Student: The target is ADP-ribose pyrophosphatase from Pseudomonadota: MAFNYCPQCAKPLQAKVDEGVSRQACPDEACGYVHWDNPTPVVAAVVEHEGHIILARNRAWPMPFYALITGFLEKTDPSPEEAVAREVQEELGLQATGVNFIGHYAFPRLNQIIIAYHVPAEGEIVLNEELVDYKRIEPAKARYWPSSTGLALRDWLIRQGHAPQAMDLPKL

The starting design is a 79-residue minibinder: SLTTEEKIKELYKVLFAYIFDESVTMEDAVRVLRKLAKEVKGDEEVRKKAIEVVEELRKEFPRQGGEKELDDILRYLRR

This is the structural model for those sequences.
Amino acid sequence: MAFNYCPQCAKPLQAKVDEGVSRQACPDEACGYVHWDNPTPVVAAVVEHEGHIILARNRAWPMPFYALITGFLEKTDPSPEEAVAREVQEELGLQATGVNFIGHYAFPRLNQIIIAYHVPAEGEIVLNEELVDYKRIEPAKARYWPSSTGLALRDWLIRQGHAPQAMDLPKL
Amino acid sequence: SLTTEEKIKELYKVLFAYIFDESVTMEDAVRVLRKLAKEVKGDEEVRKKAIEVVEELRKEFPRQGGEKELDDILRYLRR
Repeated sequence: MAFNYCPQCAKPLQAKVDEGVSRQACPDEACGYVHWDNPTPVVAAVVEHEGHIILARNRAWPMPFYALITGFLEKTDPSPEEAVAREVQEELGLQATGVNFIGHYAFPRLNQIIIAYHVPAEGEIVLNEELVDYKRIEPAKARYWPSSTGLALRDWLIRQGHAPQAMDLPKL
Repeated sequence: SLTTEEKIKELYKVLFAYIFDESVTMEDAVRVLRKLAKEVKGDEEVRKKAIEVVEELRKEFPRQGGEKELDDILRYLRR
């Protein structure tokens, strides 16, 4: 939920237009608070385990969708690379044997910036409480969703020499 | 008319399309959800699922527009 009040002085926030962008700001010039609403950094893993891609289903989603392993970058993470390895260990119980940068992907609908990595990993898969299921997918048969983390999957698959097809999106 | 399963699938389509198709606006999603809400209100299982879908859109997109319209749909479904 967004805040309706300034977190510094508790006055009601007001919309202000600055350089053509409307932002919530404190009306008190001495306080000067602005809610910048910067995109939230998220790390994402294309996890490779025993020659397969691992996609997981998150408990929090109301619909059945299998996605990359993702997590918020925490202020205590030394780097995005260490953050993504931590997420893979926490959610799948796997030990990363590498962390290979794929790219950056905007996700405007969630106001996120995705920092994506290919993460080869070993061990036995043990899901944590955030996940309810997973799938093992041969890279040659994988499809991608054409937005955000799905584009990271697409780009990694292409670099591996595959020609992945997009999933069909429903028409409204 | 649609079966319970078909109605739930239509609700999921709205969420998928909004999240993954950048050409779909919140106005589009609200329009479709209003129509679906009228069709599903009498089916308790689907009504509960519709509430979950609308709440997910409302939760994930605060201050992105459509908040009043989503709240109106929720009030309709919850009566």

Where does it sit?

Tutor: Mostly on target loops, including the nonpolar stretch from W61 to F65, R109 and L110, W145 to S147, and the tail around P170 and L172. The structures are modeled, so every effect on binding is a prediction rather than a measurement.

Student: The first trial makes Y12E and F16I. Binder Y12 touches target P62, M63 and P64, hydrogen-bonding to P62's backbone; F16 touches target M63, F65 and P170. How does binding change?

Tutor: The pair boosts predicted binding and becomes the running best. Binder I16 keeps the same partners, while E12 loses target P62. Smaller side chains may fit better, but neither mutation earns the credit alone.

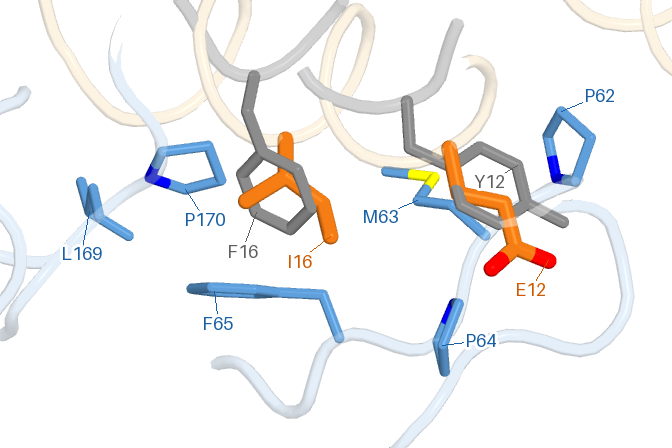
Y12E and F16I, with old side chains gray and new ones orange, beside target P62 to F65 and P170 in blue. Here and below, any dashes link polar atoms that lie close in one sampled model; only those that persist from model to model count as bonds in the text.

Student: Binder F20 touches target W61, F65 and W145; R63 forms a salt bridge with target D37 and touches N111. True or false: F20W with R63Y favors binding.

Tutor: False; predicted binding is about the same. The tryptophan trades target W61 for F107, S147 and L169, while the tyrosine moves to target M1. Gains and losses may cancel.

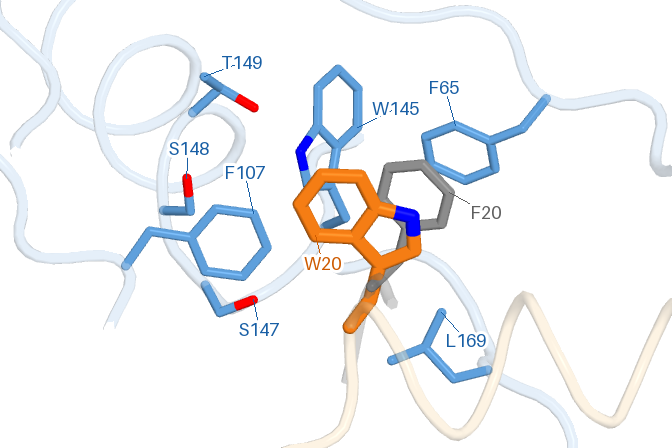
F20W near target F65, F107, W145 and L169.

Student: Binder E22 touches target S147 and makes a backbone hydrogen bond to R109. Would E22D, with F20I at that aromatic patch, be a gain or a loss?

Tutor: Neither, as modeled. The aspartate keeps the bond, and the isoleucine still meets target F65 and W145, suggesting a ring is optional there.

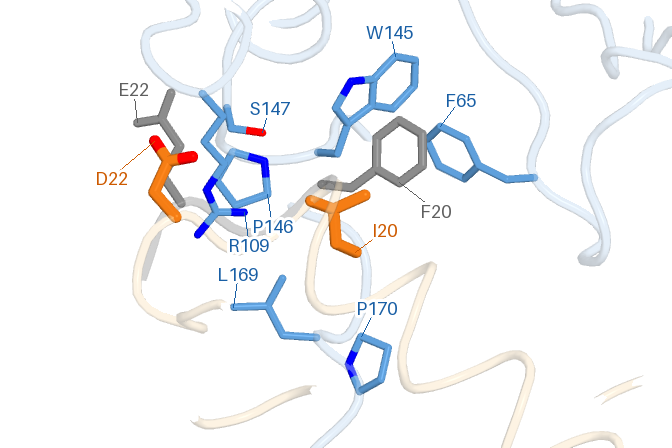
F20I and E22D near target F65, R109 and W145.

Student: Binder A17 rests against target P170 and L172. Does binding rise after A17S?

Tutor: No, the prediction stays flat. Serine adds a hydrogen bond to target P170's backbone, perhaps only repaying the cost of taking its hydroxyl out of water.

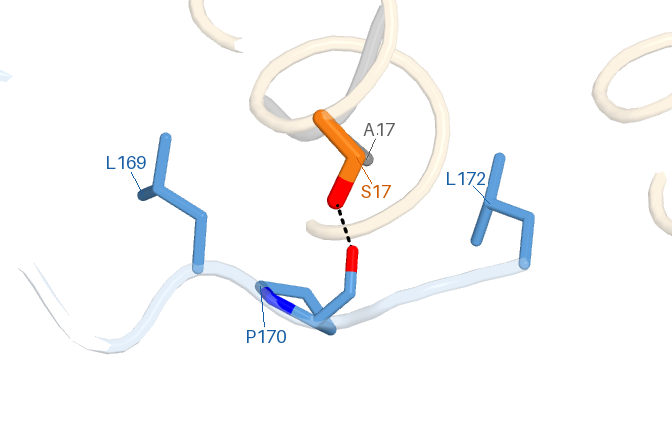
A17S near target P170 and L172.

Student: Binder I16 touches target M63, F65 and P170, and E22 meets target R109 and S147. What do I16F and E22Q do?

Tutor: They sharply erode predicted binding, leaving no reliable bound arrangement to interpret. The starting design accommodates F16, so bulk alone is a doubtful explanation.

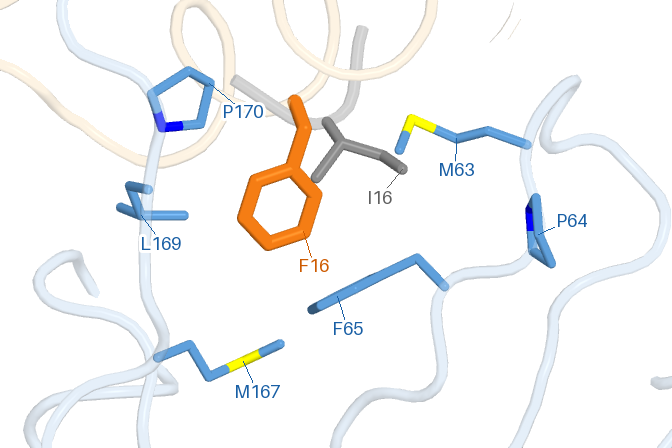
I16F near target M63, F65 and P170.

Student: Binder F20 lies against the target's aromatic patch, and E56 against target P62. True or false: F20K with E56R favors binding.

Tutor: False; computed binding is essentially unaffected. The lysine touches target F65, W145 and L169 and hydrogen-bonds to Y66's backbone; the arginine spans target A60 to P62, bonding to A60's backbone. These contacts may offset the lost ring.

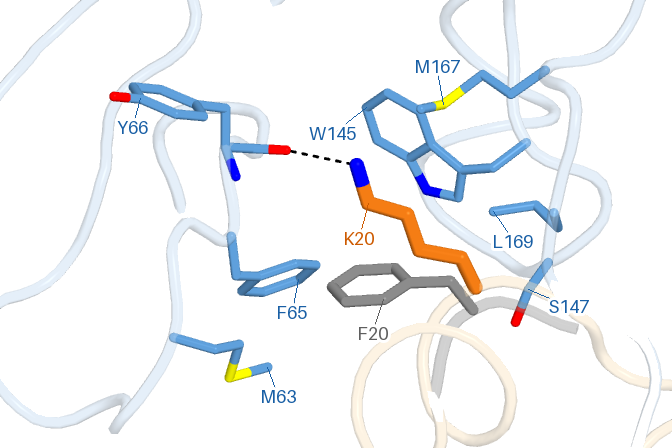
F20K near target F65, Y66 and W145.

Student: Binder A17 faces target P170 and L172, while Q64 touches target R109 and hydrogen-bonds to its backbone. Are A17M and Q64Y a gain or a loss?

Tutor: A large predicted loss, with no trustworthy placement of the binder. Methionine may crowd the target's tail, or tyrosine may break the bond.

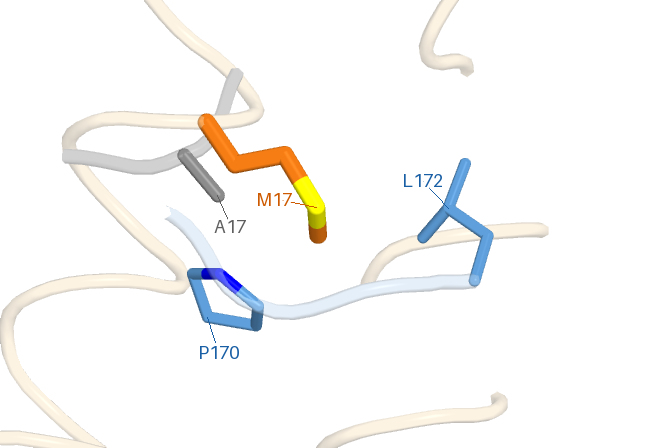
A17M near target P170 and L172.

Student: Binder L15 lies against target P62 and M63. Does binding rise after L15R?

Tutor: No, it is predicted to fall. Arginine leaves both for target W61, probably because its charge suits that nonpolar spot poorly.

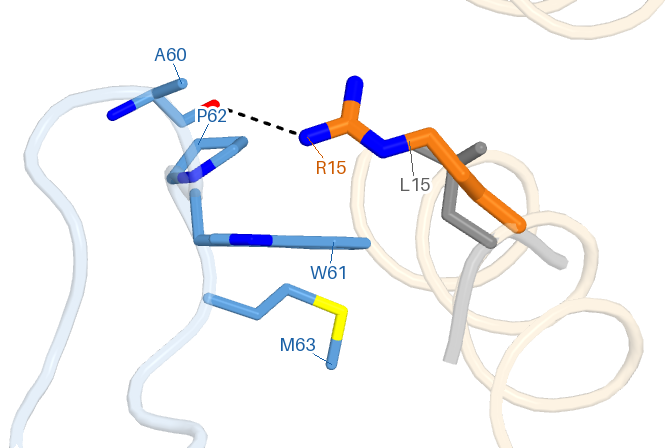
L15R near target W61, P62 and M63.

Student: Binder E12 touches target M63 and P64; A17 touches target P170 and L172. How do E12Y and A17S change binding?

Tutor: They erode it in the model. The tyrosine trades target P64 for P62, and binder K49 loses its hydrogen bond to that proline's backbone. Since A17S alone is neutral, E12Y is the likelier cause.

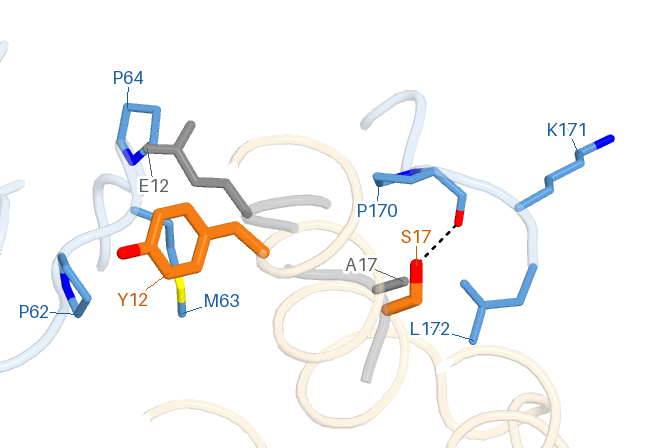
E12Y and A17S near target P62, M63, P170 and L172.

Student: Binder I16 meets target M63, F65 and P170; Q64 bonds to target R109. True or false: I16L with Q64P favors binding.

Tutor: False; the pair is expected to disfavor it. Leucine keeps the same partners, but proline loses the bond, and binder F61 and R63 let go of target R109, L110 and D37. A distorted binder loop is plausible, though unproven.

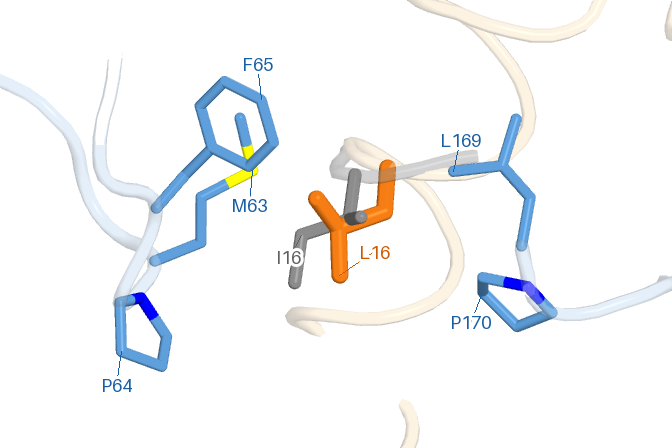
I16L near target M63, F65 and P170.

Student: Binder E60 only grazes target L110. Is E60K a gain or a loss?

Tutor: A predicted gain, and it joins the running best. Lysine merely brushes target R109 and L110, so contacts don't explain the improvement.

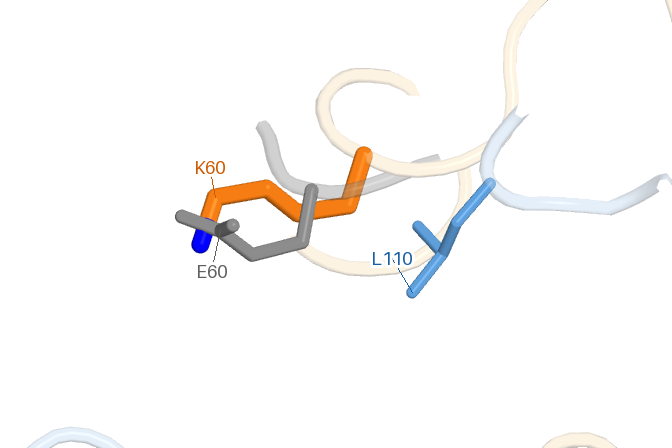
E60K near target L110.

Student: Binder R63 now just skims target A2. Does binding rise after R63E?

Tutor: No, computed binding stays flat, although the glutamate lies near the similarly charged target D37. This position apparently contributes little.

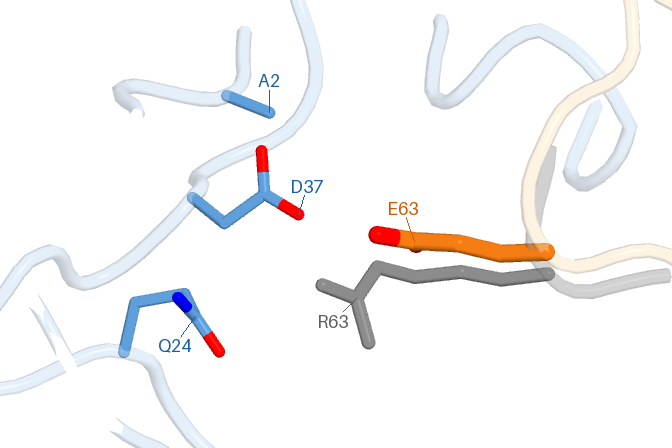
R63E near target A2, Q24 and D37.

Student: What does L15M do to binding, given the leucine's contacts with target P62 and M63?

Tutor: It erodes predicted binding. Methionine keeps both partners, so contacts offer no explanation; leucine's branched, less flexible shape may fit better.

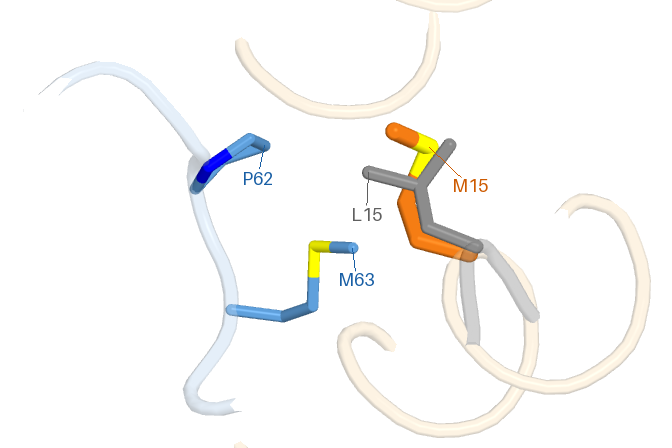
L15M near target P62 and M63.

Student: Binder Y18 lies against target R109 and makes a backbone hydrogen bond to it. True or false: Y18M favors binding.

Tutor: False; modeled binding weakens. The bond survives, but the side-chain contact goes, as do binder D21 and E22's contacts with target P146. The ring probably gives arginine a flat face to rest on.

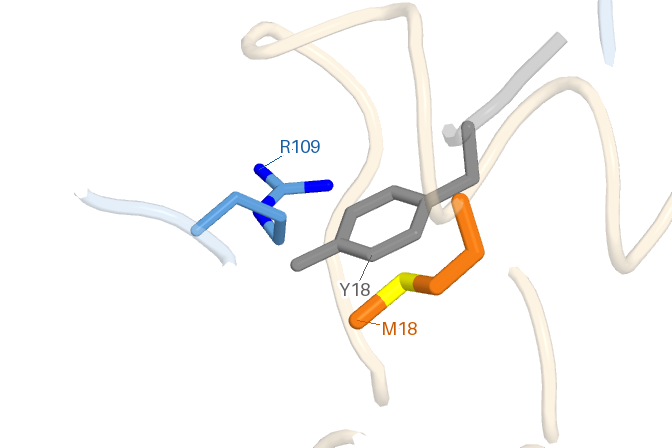
Y18M near target R109.

Student: Binder I19 makes a backbone hydrogen bond to target S147, and E56 touches target P62. Are I19N and E56F a gain or a loss?

Tutor: A computed gain, and both enter the running best. The asparagine touches target M63 instead, while the phenylalanine covers target W61 and P62. Aromatic packing on those rings may help, though neither mutation is tried alone.

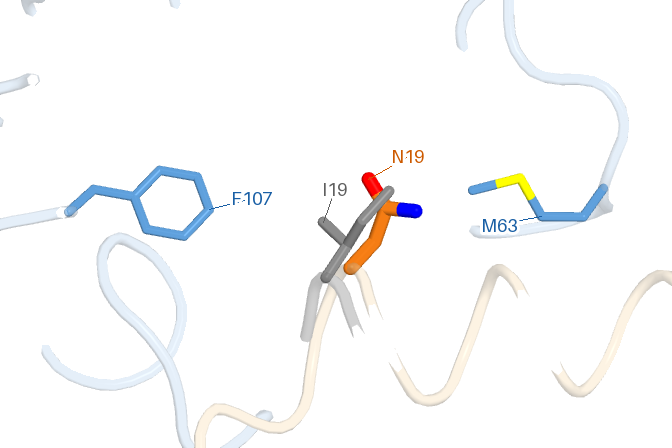
I19N near target M63 and F107.

Student: Binder Y18 still rests on target R109. Does binding rise after Y18V?

Tutor: No, it falls in the prediction. Like methionine, valine keeps the backbone bond but loses the packing, again suggesting that the ring matters.

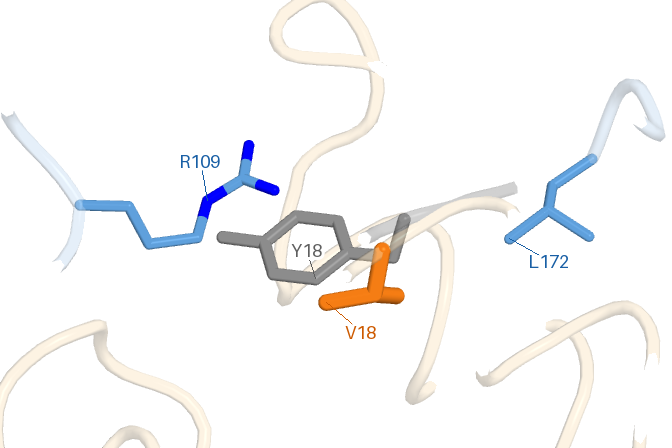
Y18V near target R109 and L172.

Student: With binder Y18 against target R109 and E52 against target P62, how do Y18E and E52F change binding?

Tutor: They severely erode predicted binding, and no dependable complex emerges. Losing the tyrosine fits the earlier results, but E52F may contribute too.

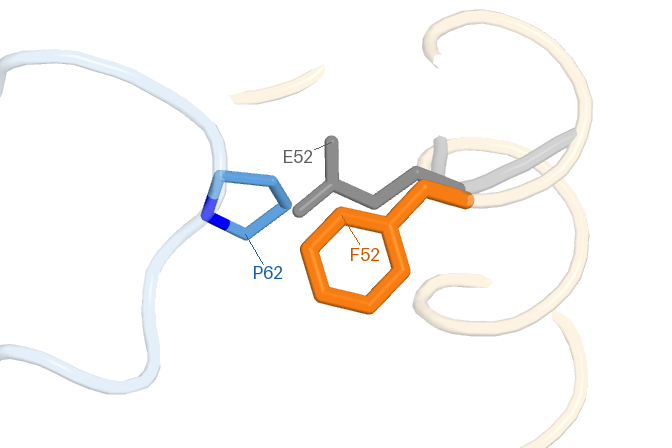
E52F near target P62, with the variant laid onto the earlier design's pose.

Student: Which design is best overall?

Tutor: The one carrying Y12E, F16I, I19N, E56F and E60K. Its interface is confidently modeled, and its predicted binding is far better than the starting design's: SLTTEEKIKELEKVLIAYNFDESVTMEDAVRVLRKLAKEVKGDEEVRKKAIEVVEFLRKKFPRQGGEKELDDILRYLRR

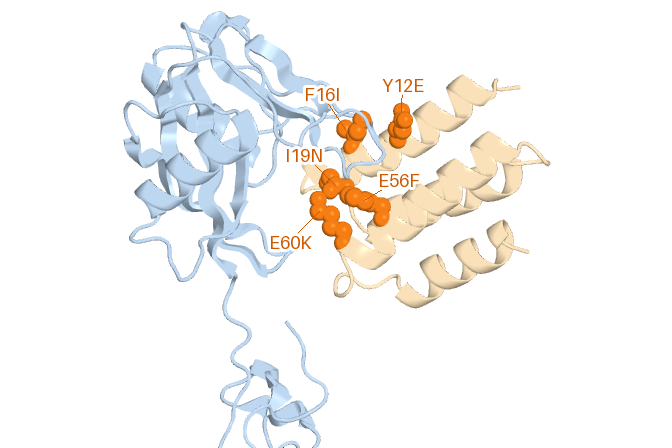
The final complex, with the target pale blue, the binder pale orange and the mutated side chains as orange spheres.

Student: What does this target want from a binder?

Tutor: The predictions favor nonpolar cover for target W61 to F65: leucine at binder position 15, with I16 and F56, each of which arrives alongside a polar partner, E12 and N19 respectively. At target R109, they favor binder Y18's ring and probably Q64's hydrogen bond. Small residues, alanine or serine, suit binder position 17 beside the target's tail, while positions 20 and 63 appear tolerant.

They argue against arginine or methionine at binder position 15, removing the ring at 18, and probably tyrosine at 12. Bulk at 17, replacing Q64, and I16F with E22Q also look risky, though that evidence comes only from paired mutations.